**Researcher:** What does the starting design look like against the addiction module toxin RelE from unclassified Acidobacteriota?

The target is: MSWTVSYTETAAKAIRKLDPQVKARVRAAIDALREDPHRGKSLQLTLKGLYSWRTGDWRILYRIEAQKIQILVITVGHRREVYDRIRELLK

The 66-residue minibinder is: GEENENEDEGLPRPEREKNTALDEFMALVALGERPIPRSVILRFWIALQAGDYRRASRILNDWAAQ

The two are predicted to dock like this:
């Protein structure tokens, strides 16, 4: 009925650093995903079961592990962080 | 009214496509299982700067599917 939620170290750290208002929205979104994790957008990457849930510029990226009835939150981030990350990786 | 393909209701199509490409990049980096080659990242960046968000997504997905 309700899915369990696990967090990578990256996801846990990202959530801990969020502004309190954003953190509350992210936690509420994760709680909602526990009832129906397929409501997020499925990504087309090589790893099947990857999904995105967005609220404004923030996104929750997660994996559905159906055999474990588990949601693994991969990361949470602001879209602006992608540009910062690209700059780092191109150095 | 028309529906968005994601939870960003009311966003114009180019913005939705941009969000998709950004989410895909973020997911690949966060998983970290297979480093994205610098050449792929550069092509992705160039497509983003040109506003060609479908191409940006295609670059990532073509590489990821290898």
């Amino acid at each position: 009925m309700s899915w369990t939620v696990s967090y990578t170290e990256t996801a846990a750290k990202a959530i801990r650093k969020l502004d309190p208002q954003v953190k509350a929205r992210v936690r509420a979104a994760i709680d909602a995903l526990r009832e129906d994790p397929h409501r997020g957008k499925s990504l087309q990457l090589t790893l099947k079961g990857l999904y995105s849930w967005r609220t404004g510029d923030w996104r929750i990226l997660y994996r559905i592990e159906a055999q474990k009835i588990q949601i693994l939150v991969i990361t949470v981030g602001h879209r602006r962080e992608v540009y910062d990350r690209i700059r780092e990786l191109l150095k | 009214g028309e529906e968005n393909e994601n939870e960003d209701e009311g966003l114009p199509r180019p913005e939705r496509e941009k969000n998709t490409a950004l989410d895909e990049f973020m997911a690949l980096v966060a998983l970290g299982e297979r480093p994205i080659p610098r050449s792929v990242i550069l092509r992705f960046w160039i497509a983003l700067q040109a506003g060609d968000y479908r191409r940006a997504s295609r670059i990532l997905n073509d590489w990821a599917a290898q």

**Modeller:** All the structures and binding effects here are computed predictions, and none is a measurement. The binder's first helix supplies most of the interface. Its L22, F25 and M26 cover a largely hydrophobic surface around target V82, its D23 forms a salt bridge with target R59, and its E24 and L28 rest against target L45. The second helix lies over target Y83, I86, L89 and L90, while the third reaches target L45 through N61.

**Researcher:** What does E15->K do in the binder's first helix?

**Modeller:** Predicted binding is essentially unchanged, so the starting design stays. Glutamate forms a salt bridge with target R79, whereas lysine finds no lasting partner. That bridge appears to contribute little, as is common for ion pairs exposed to water.

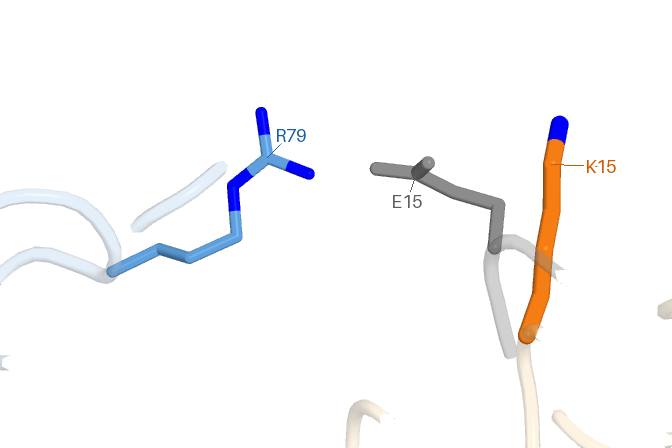
E15->K near target R79, with the old side chain gray, the new one orange and target residues blue. Here and below, any dashes link polar atoms that lie close in one sampled model; some don't hold up in repeat predictions, and the text doesn't count them.

**Researcher:** And E7->Y, in the binder's opening loop?

**Modeller:** This also leaves predicted binding about the same, and it is not kept. Both side chains only graze target R54, so the aromatic ring adds no real packing.

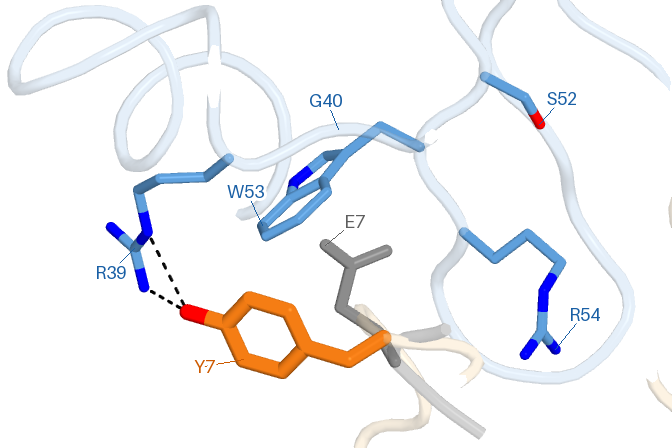
E7->Y with target S52, W53 and R54.

**Researcher:** What about S57->Y in the third helix?

**Modeller:** Predicted binding is improved, making this the best design so far. Serine has no stable contact, but tyrosine reaches target L45, and covering that hydrophobic side chain plausibly helps. Binder E24 also gains a hydrogen bond to the backbone of L45, although some packing on target T75 is lost.

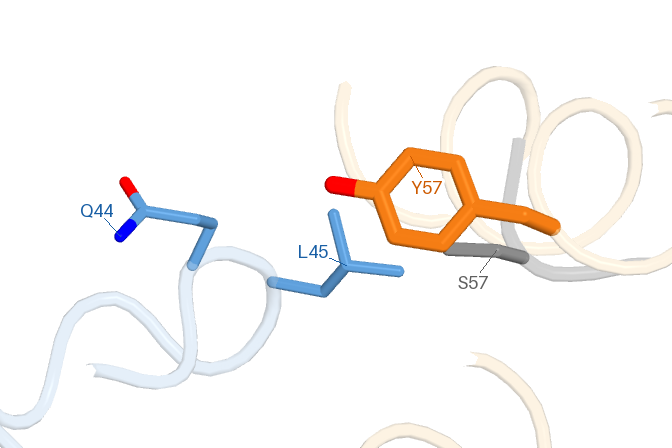
S57->Y with target Q44 and L45.

**Researcher:** With Y57 in place, how does L60->Y fare on the same helix?

**Modeller:** Predicted binding is much weaker, so leucine stays. Leucine brushes target L45, and tyrosine only skims target T46 and L47. Binder E24 loses its hydrogen bond to the L45 backbone, and binder D23 its salt bridge to target K41, suggesting that the ring unsettles the surrounding interface.

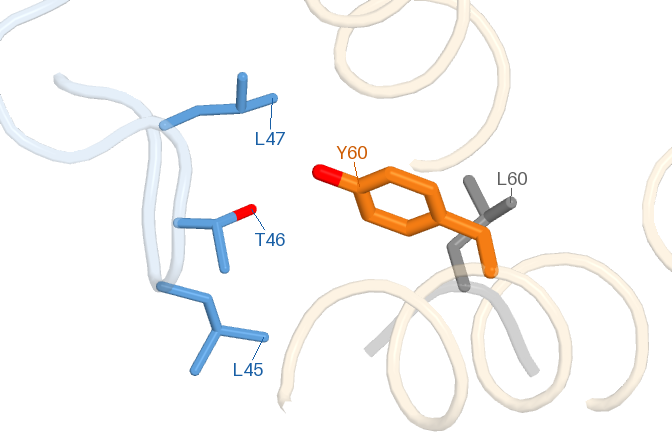
L60->Y with target L45, T46 and L47.

**Researcher:** What happens with E24->T in the first helix?

**Modeller:** Predicted binding holds about level, and the edit is set aside. Glutamate lies against target L43 and L45 and hydrogen bonds to the backbone of Q44 and L45. Threonine keeps only the L45 packing, so those bonds may be dispensable, or offset by gains elsewhere.

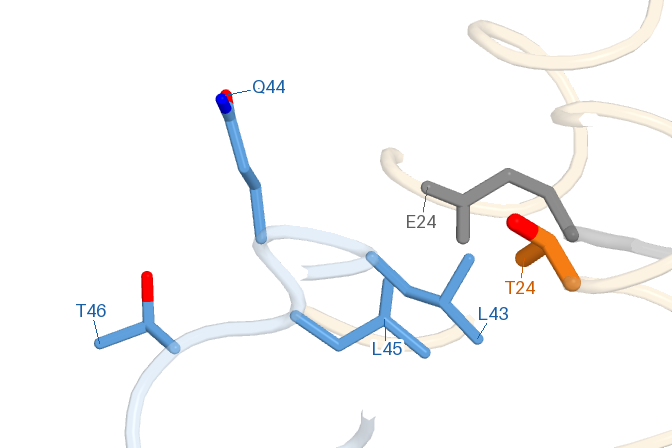
E24->T with target L43, Q44 and L45.

**Researcher:** How about N4->D + D8->W + K18->L, spanning the opening loop and first helix?

**Modeller:** This variant is expected to be a stronger binder and becomes the best design so far. Position 4 stays out of contact, and position 8 trades a salt bridge with target R54 for a glancing touch. Leucine at 18 removes a positive charge beside target R79. Relief of that repulsion could explain the gain, but no edit can be credited alone.

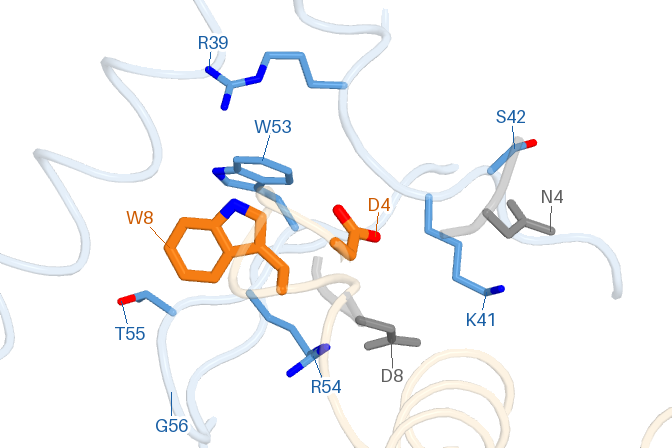
N4->D + D8->W with target K41, W53 and R54.

**Researcher:** What does M26->Y do in the first helix?

**Modeller:** It reduces predicted binding and is dropped. Methionine fits against target R59, L61 and V76. Tyrosine spreads onto target T75, G77 and V82, but binder N19 loses its hydrogen bond to R59. A flexible chain may suit this site better than a rigid ring.

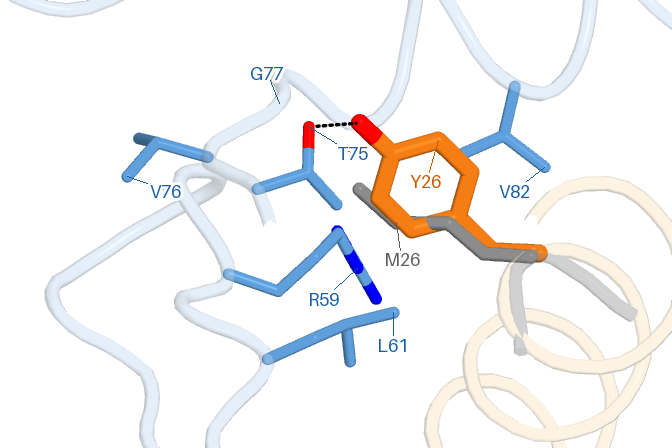
M26->Y with target R59, L61, T75 and V82.

**Researcher:** And D4->E + W8->E + T20->N, in the opening loop and first helix?

**Modeller:** There is no appreciable change in predicted binding, so none is carried forward. Position 4 still has no partner, binder E8 restores the salt bridge to target R54, and N20 hydrogen bonds to target K41 where threonine packed. Tryptophan at 8 therefore seems replaceable.

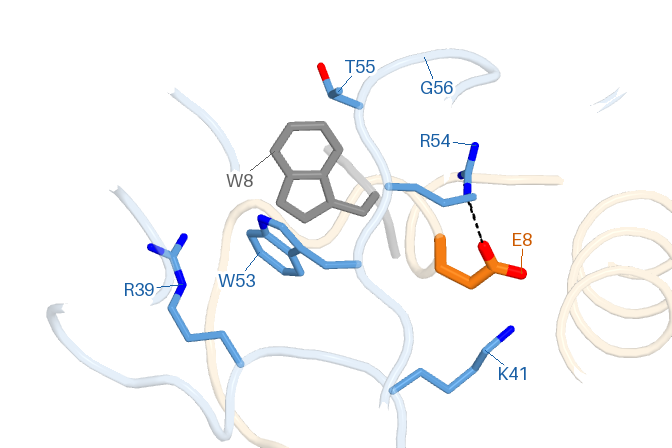
W8->E with target K41, W53 and R54.

**Researcher:** What about L31->I + R38->F + L60->Y, one edit in each helix?

**Modeller:** By the model, this variant is far less likely to bind, and it is discarded. Position 31 keeps target L50 but loses I74. Position 38 still touches target L90 but loses its hydrogen bond, and Y60 makes no lasting contact. L60->Y is a plausible culprit, given its earlier effect alone.

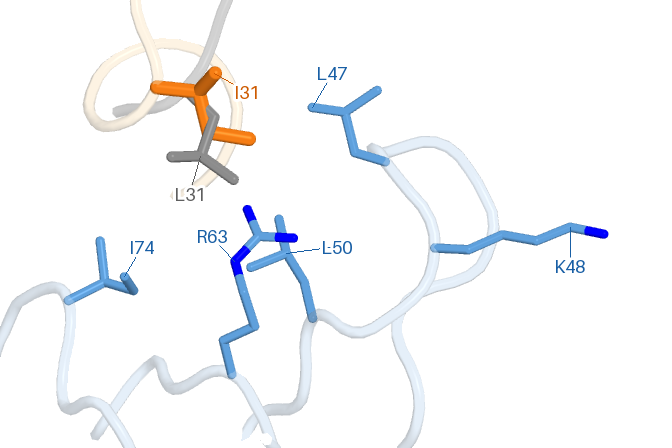
L31->I with target L50 and I74.

**Researcher:** How does R38->S fare in the second helix?

**Modeller:** Predicted binding is sharply reduced, so arginine stays. It lies along target L90 and hydrogen bonds to that residue's backbone. Serine hardly reaches target L89 or L90, and is probably too short to secure the end of this target helix.

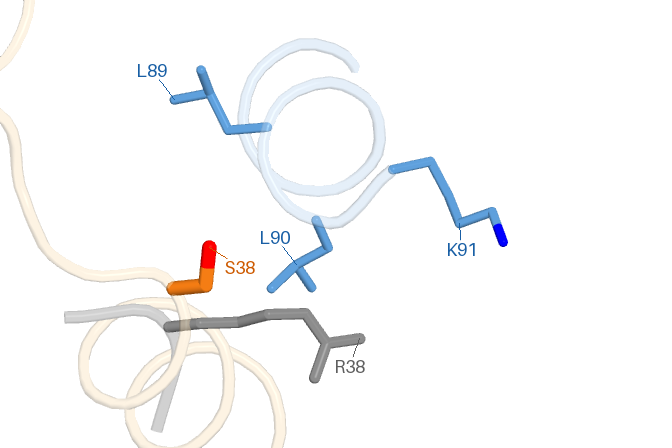
R38->S with target L89, L90 and K91.

**Researcher:** And L22->K in the first helix?

**Modeller:** Predicted binding is weaker, and the edit is rejected. Leucine nestles among target R79, V82 and Y83. Lysine keeps only the V82 packing and puts a positive charge near R79, which likely repels it. Binder D23 also loses its salt bridge to target R59.

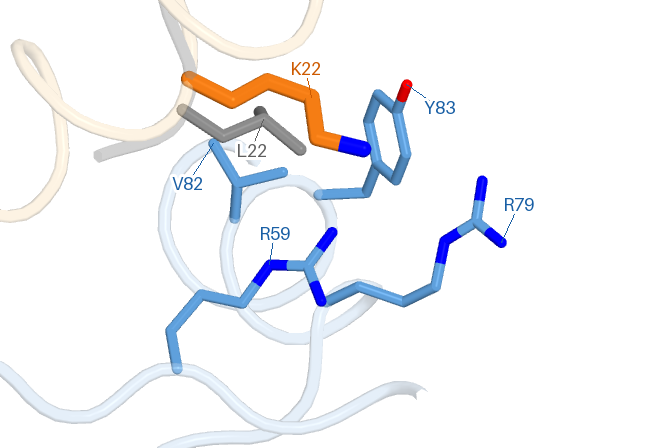
L22->K with target R79, V82 and Y83.

**Researcher:** What does the neighbouring edit D23->E do?

**Modeller:** The variant is expected to be a weaker binder, so aspartate remains. Both acids hydrogen bond to target S52 and pair with R59. Glutamate adds a bridge to target K41 while giving up packing on L43. The contacts do not clearly explain the drop, though the longer chain may fit less comfortably.

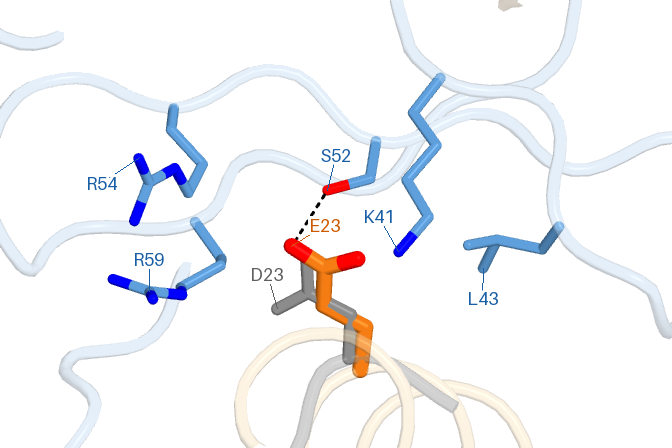
D23->E with target K41, L43, S52 and R59.

**Researcher:** What about E24->T + I41->V + F44->S, across the first two helices?

**Modeller:** Together they reduce predicted binding and are not kept. V41 preserves the packing on target L89 and L90, but S44 loses phenylalanine's contact with target I86. T24 only grazes target L45, and binder Y57 comes off it. Lost hydrophobic cover is a reasonable explanation, without singling out one edit.

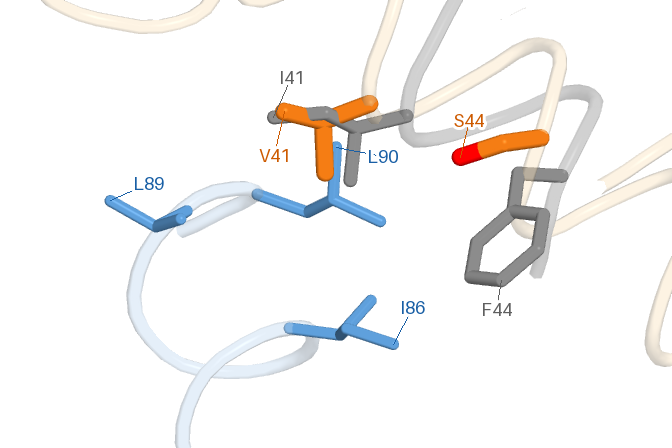
I41->V + F44->S with target I86, L89 and L90.

**Researcher:** What happens with L18->E in the first helix?

**Modeller:** Predicted binding is stronger, and this is now the best design so far. Leucine makes only slight contact with target R79 and Y83, whereas glutamate forms a salt bridge with R79 and a hydrogen bond to Y83. A position that began as lysine now complements the target's charge, which likely explains the gain.

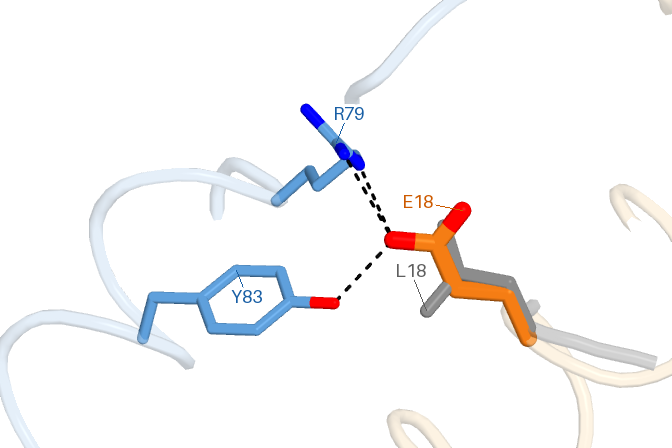
L18->E with target R79 and Y83.

**Researcher:** And D4->N + N6->D + E7->D, all in the opening loop?

**Modeller:** Predicted binding is about the same, so the loop stays as it was. Position 4 remains free, position 6 leaves target W53, and position 7 loses its salt bridge to target K41. Binder E9 picks up one with target R54, suggesting that this loop can exchange contacts at little cost.

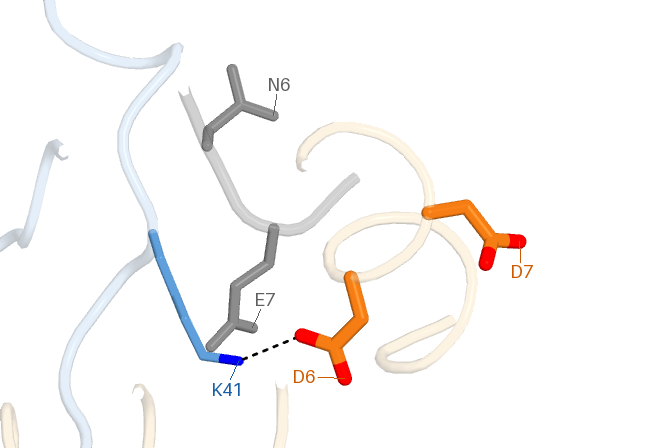
N6->D + E7->D near target K41, with the old binder laid onto the new pose.

**Researcher:** How about E33->L, in the loop after the first helix?

**Modeller:** It makes no real difference to predicted binding and is not adopted. Glutamate both rests against target K48 and pairs with its charge. Leucine keeps only the packing, while binder L31 gains contact with K48, so the bridge seems optional.

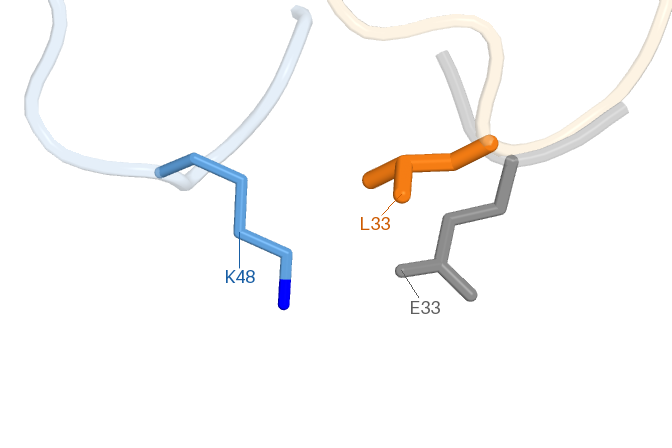
E33->L with target K48.

**Researcher:** What does R38->F do by itself?

**Modeller:** Predicted binding is effectively unchanged, and arginine is retained. Phenylalanine loses the hydrogen bond to the backbone of target L90 but still covers that residue. Set beside the serine result, this suggests that packing matters more here than charge or hydrogen bonding.

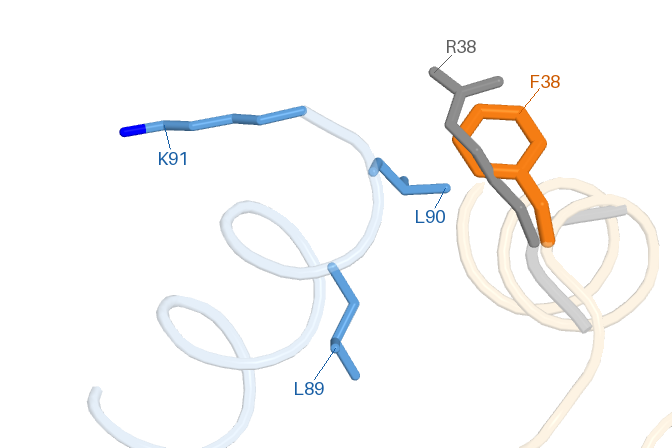
R38->F with target L89, L90 and K91.

**Researcher:** And E3->K + E24->D + N61->V, in the opening loop, first helix and third helix?

**Modeller:** The model makes this variant less likely to bind, so it is dropped. Position 3 has no partner either way, and valine at 61 meets target L45 as asparagine did. Aspartate at 24 loses target L43 and the backbone hydrogen bonds. Threonine lost those without penalty, however, so the cause is uncertain.

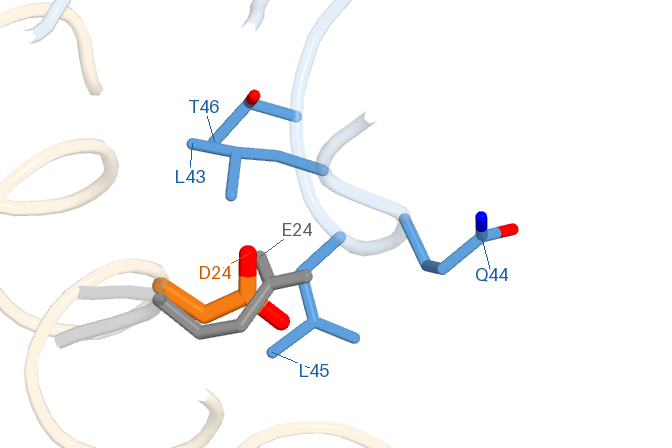
E24->D with target L43, Q44 and L45.

**Researcher:** What about E7->M + E18->P + R38->I, in the opening loop and first two helices?

**Modeller:** Predicted binding is greatly reduced, and none is kept. The binder shifts on the target. M7 loses the salt bridge to target K41, P18 loses target R79 and Y83, and I38 only skims target L89 and L90. Proline may also distort the first helix, but these effects cannot be separated.

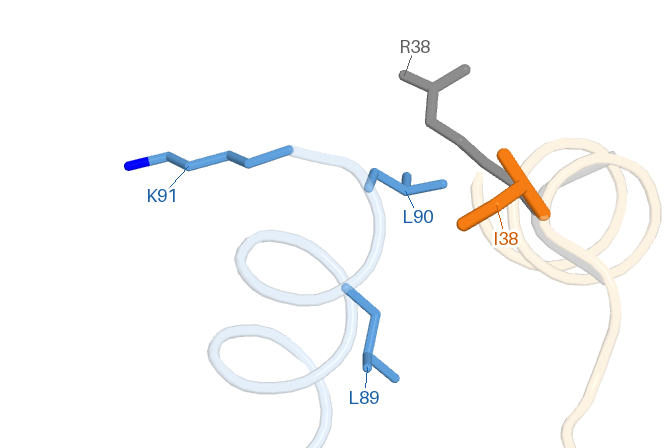
R38->I with target L89, L90 and K91.

**Researcher:** Which design comes out best overall?

**Modeller:** The one carrying N4->D + D8->W + K18->E + S57->Y relative to the start. Its predicted binding is much stronger than the starting design's, and its interface is modelled with confidence.

Its sequence is: GEEDENEWEGLPRPEREENTALDEFMALVALGERPIPRSVILRFWIALQAGDYRRAYRILNDWAAQ

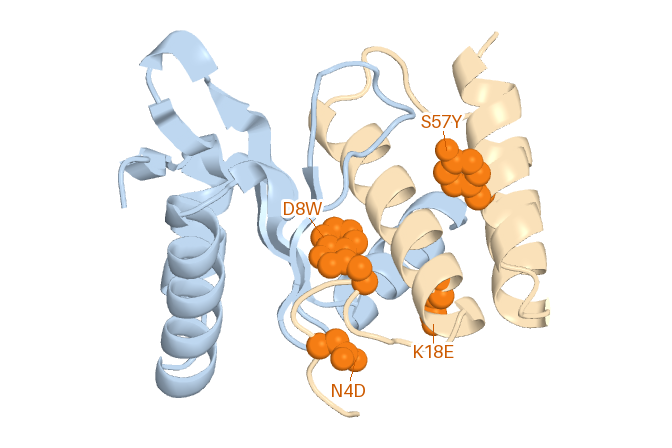
The final complex, with the target pale blue, the binder pale orange and side chains that differ from the start as orange spheres.

**Researcher:** What does this target want from a binder?

**Modeller:** The predictions favor a first helix that combines hydrophobic packing with well-placed acids. That means leucine at 22 against target V82 and Y83, flexible methionine at 26 against target L61, glutamate at 18 facing target R79, and aspartate at 23 facing target S52 and R59.

On the second helix, they favor a large side chain at 38 that reaches target L90, either arginine or phenylalanine. Binder I41, F44 and W45 cover the same target helix, though their individual contributions are not isolated. On the third helix, tyrosine at 57 is favored against target L45. The opening loop and positions 15 and 33 appear more tolerant.

The predictions argue against lysine at 22, glutamate at 23, serine at 38 and tyrosine at 26 or 60. Proline at 18 and serine at 44 also look risky, although each appears only alongside other edits.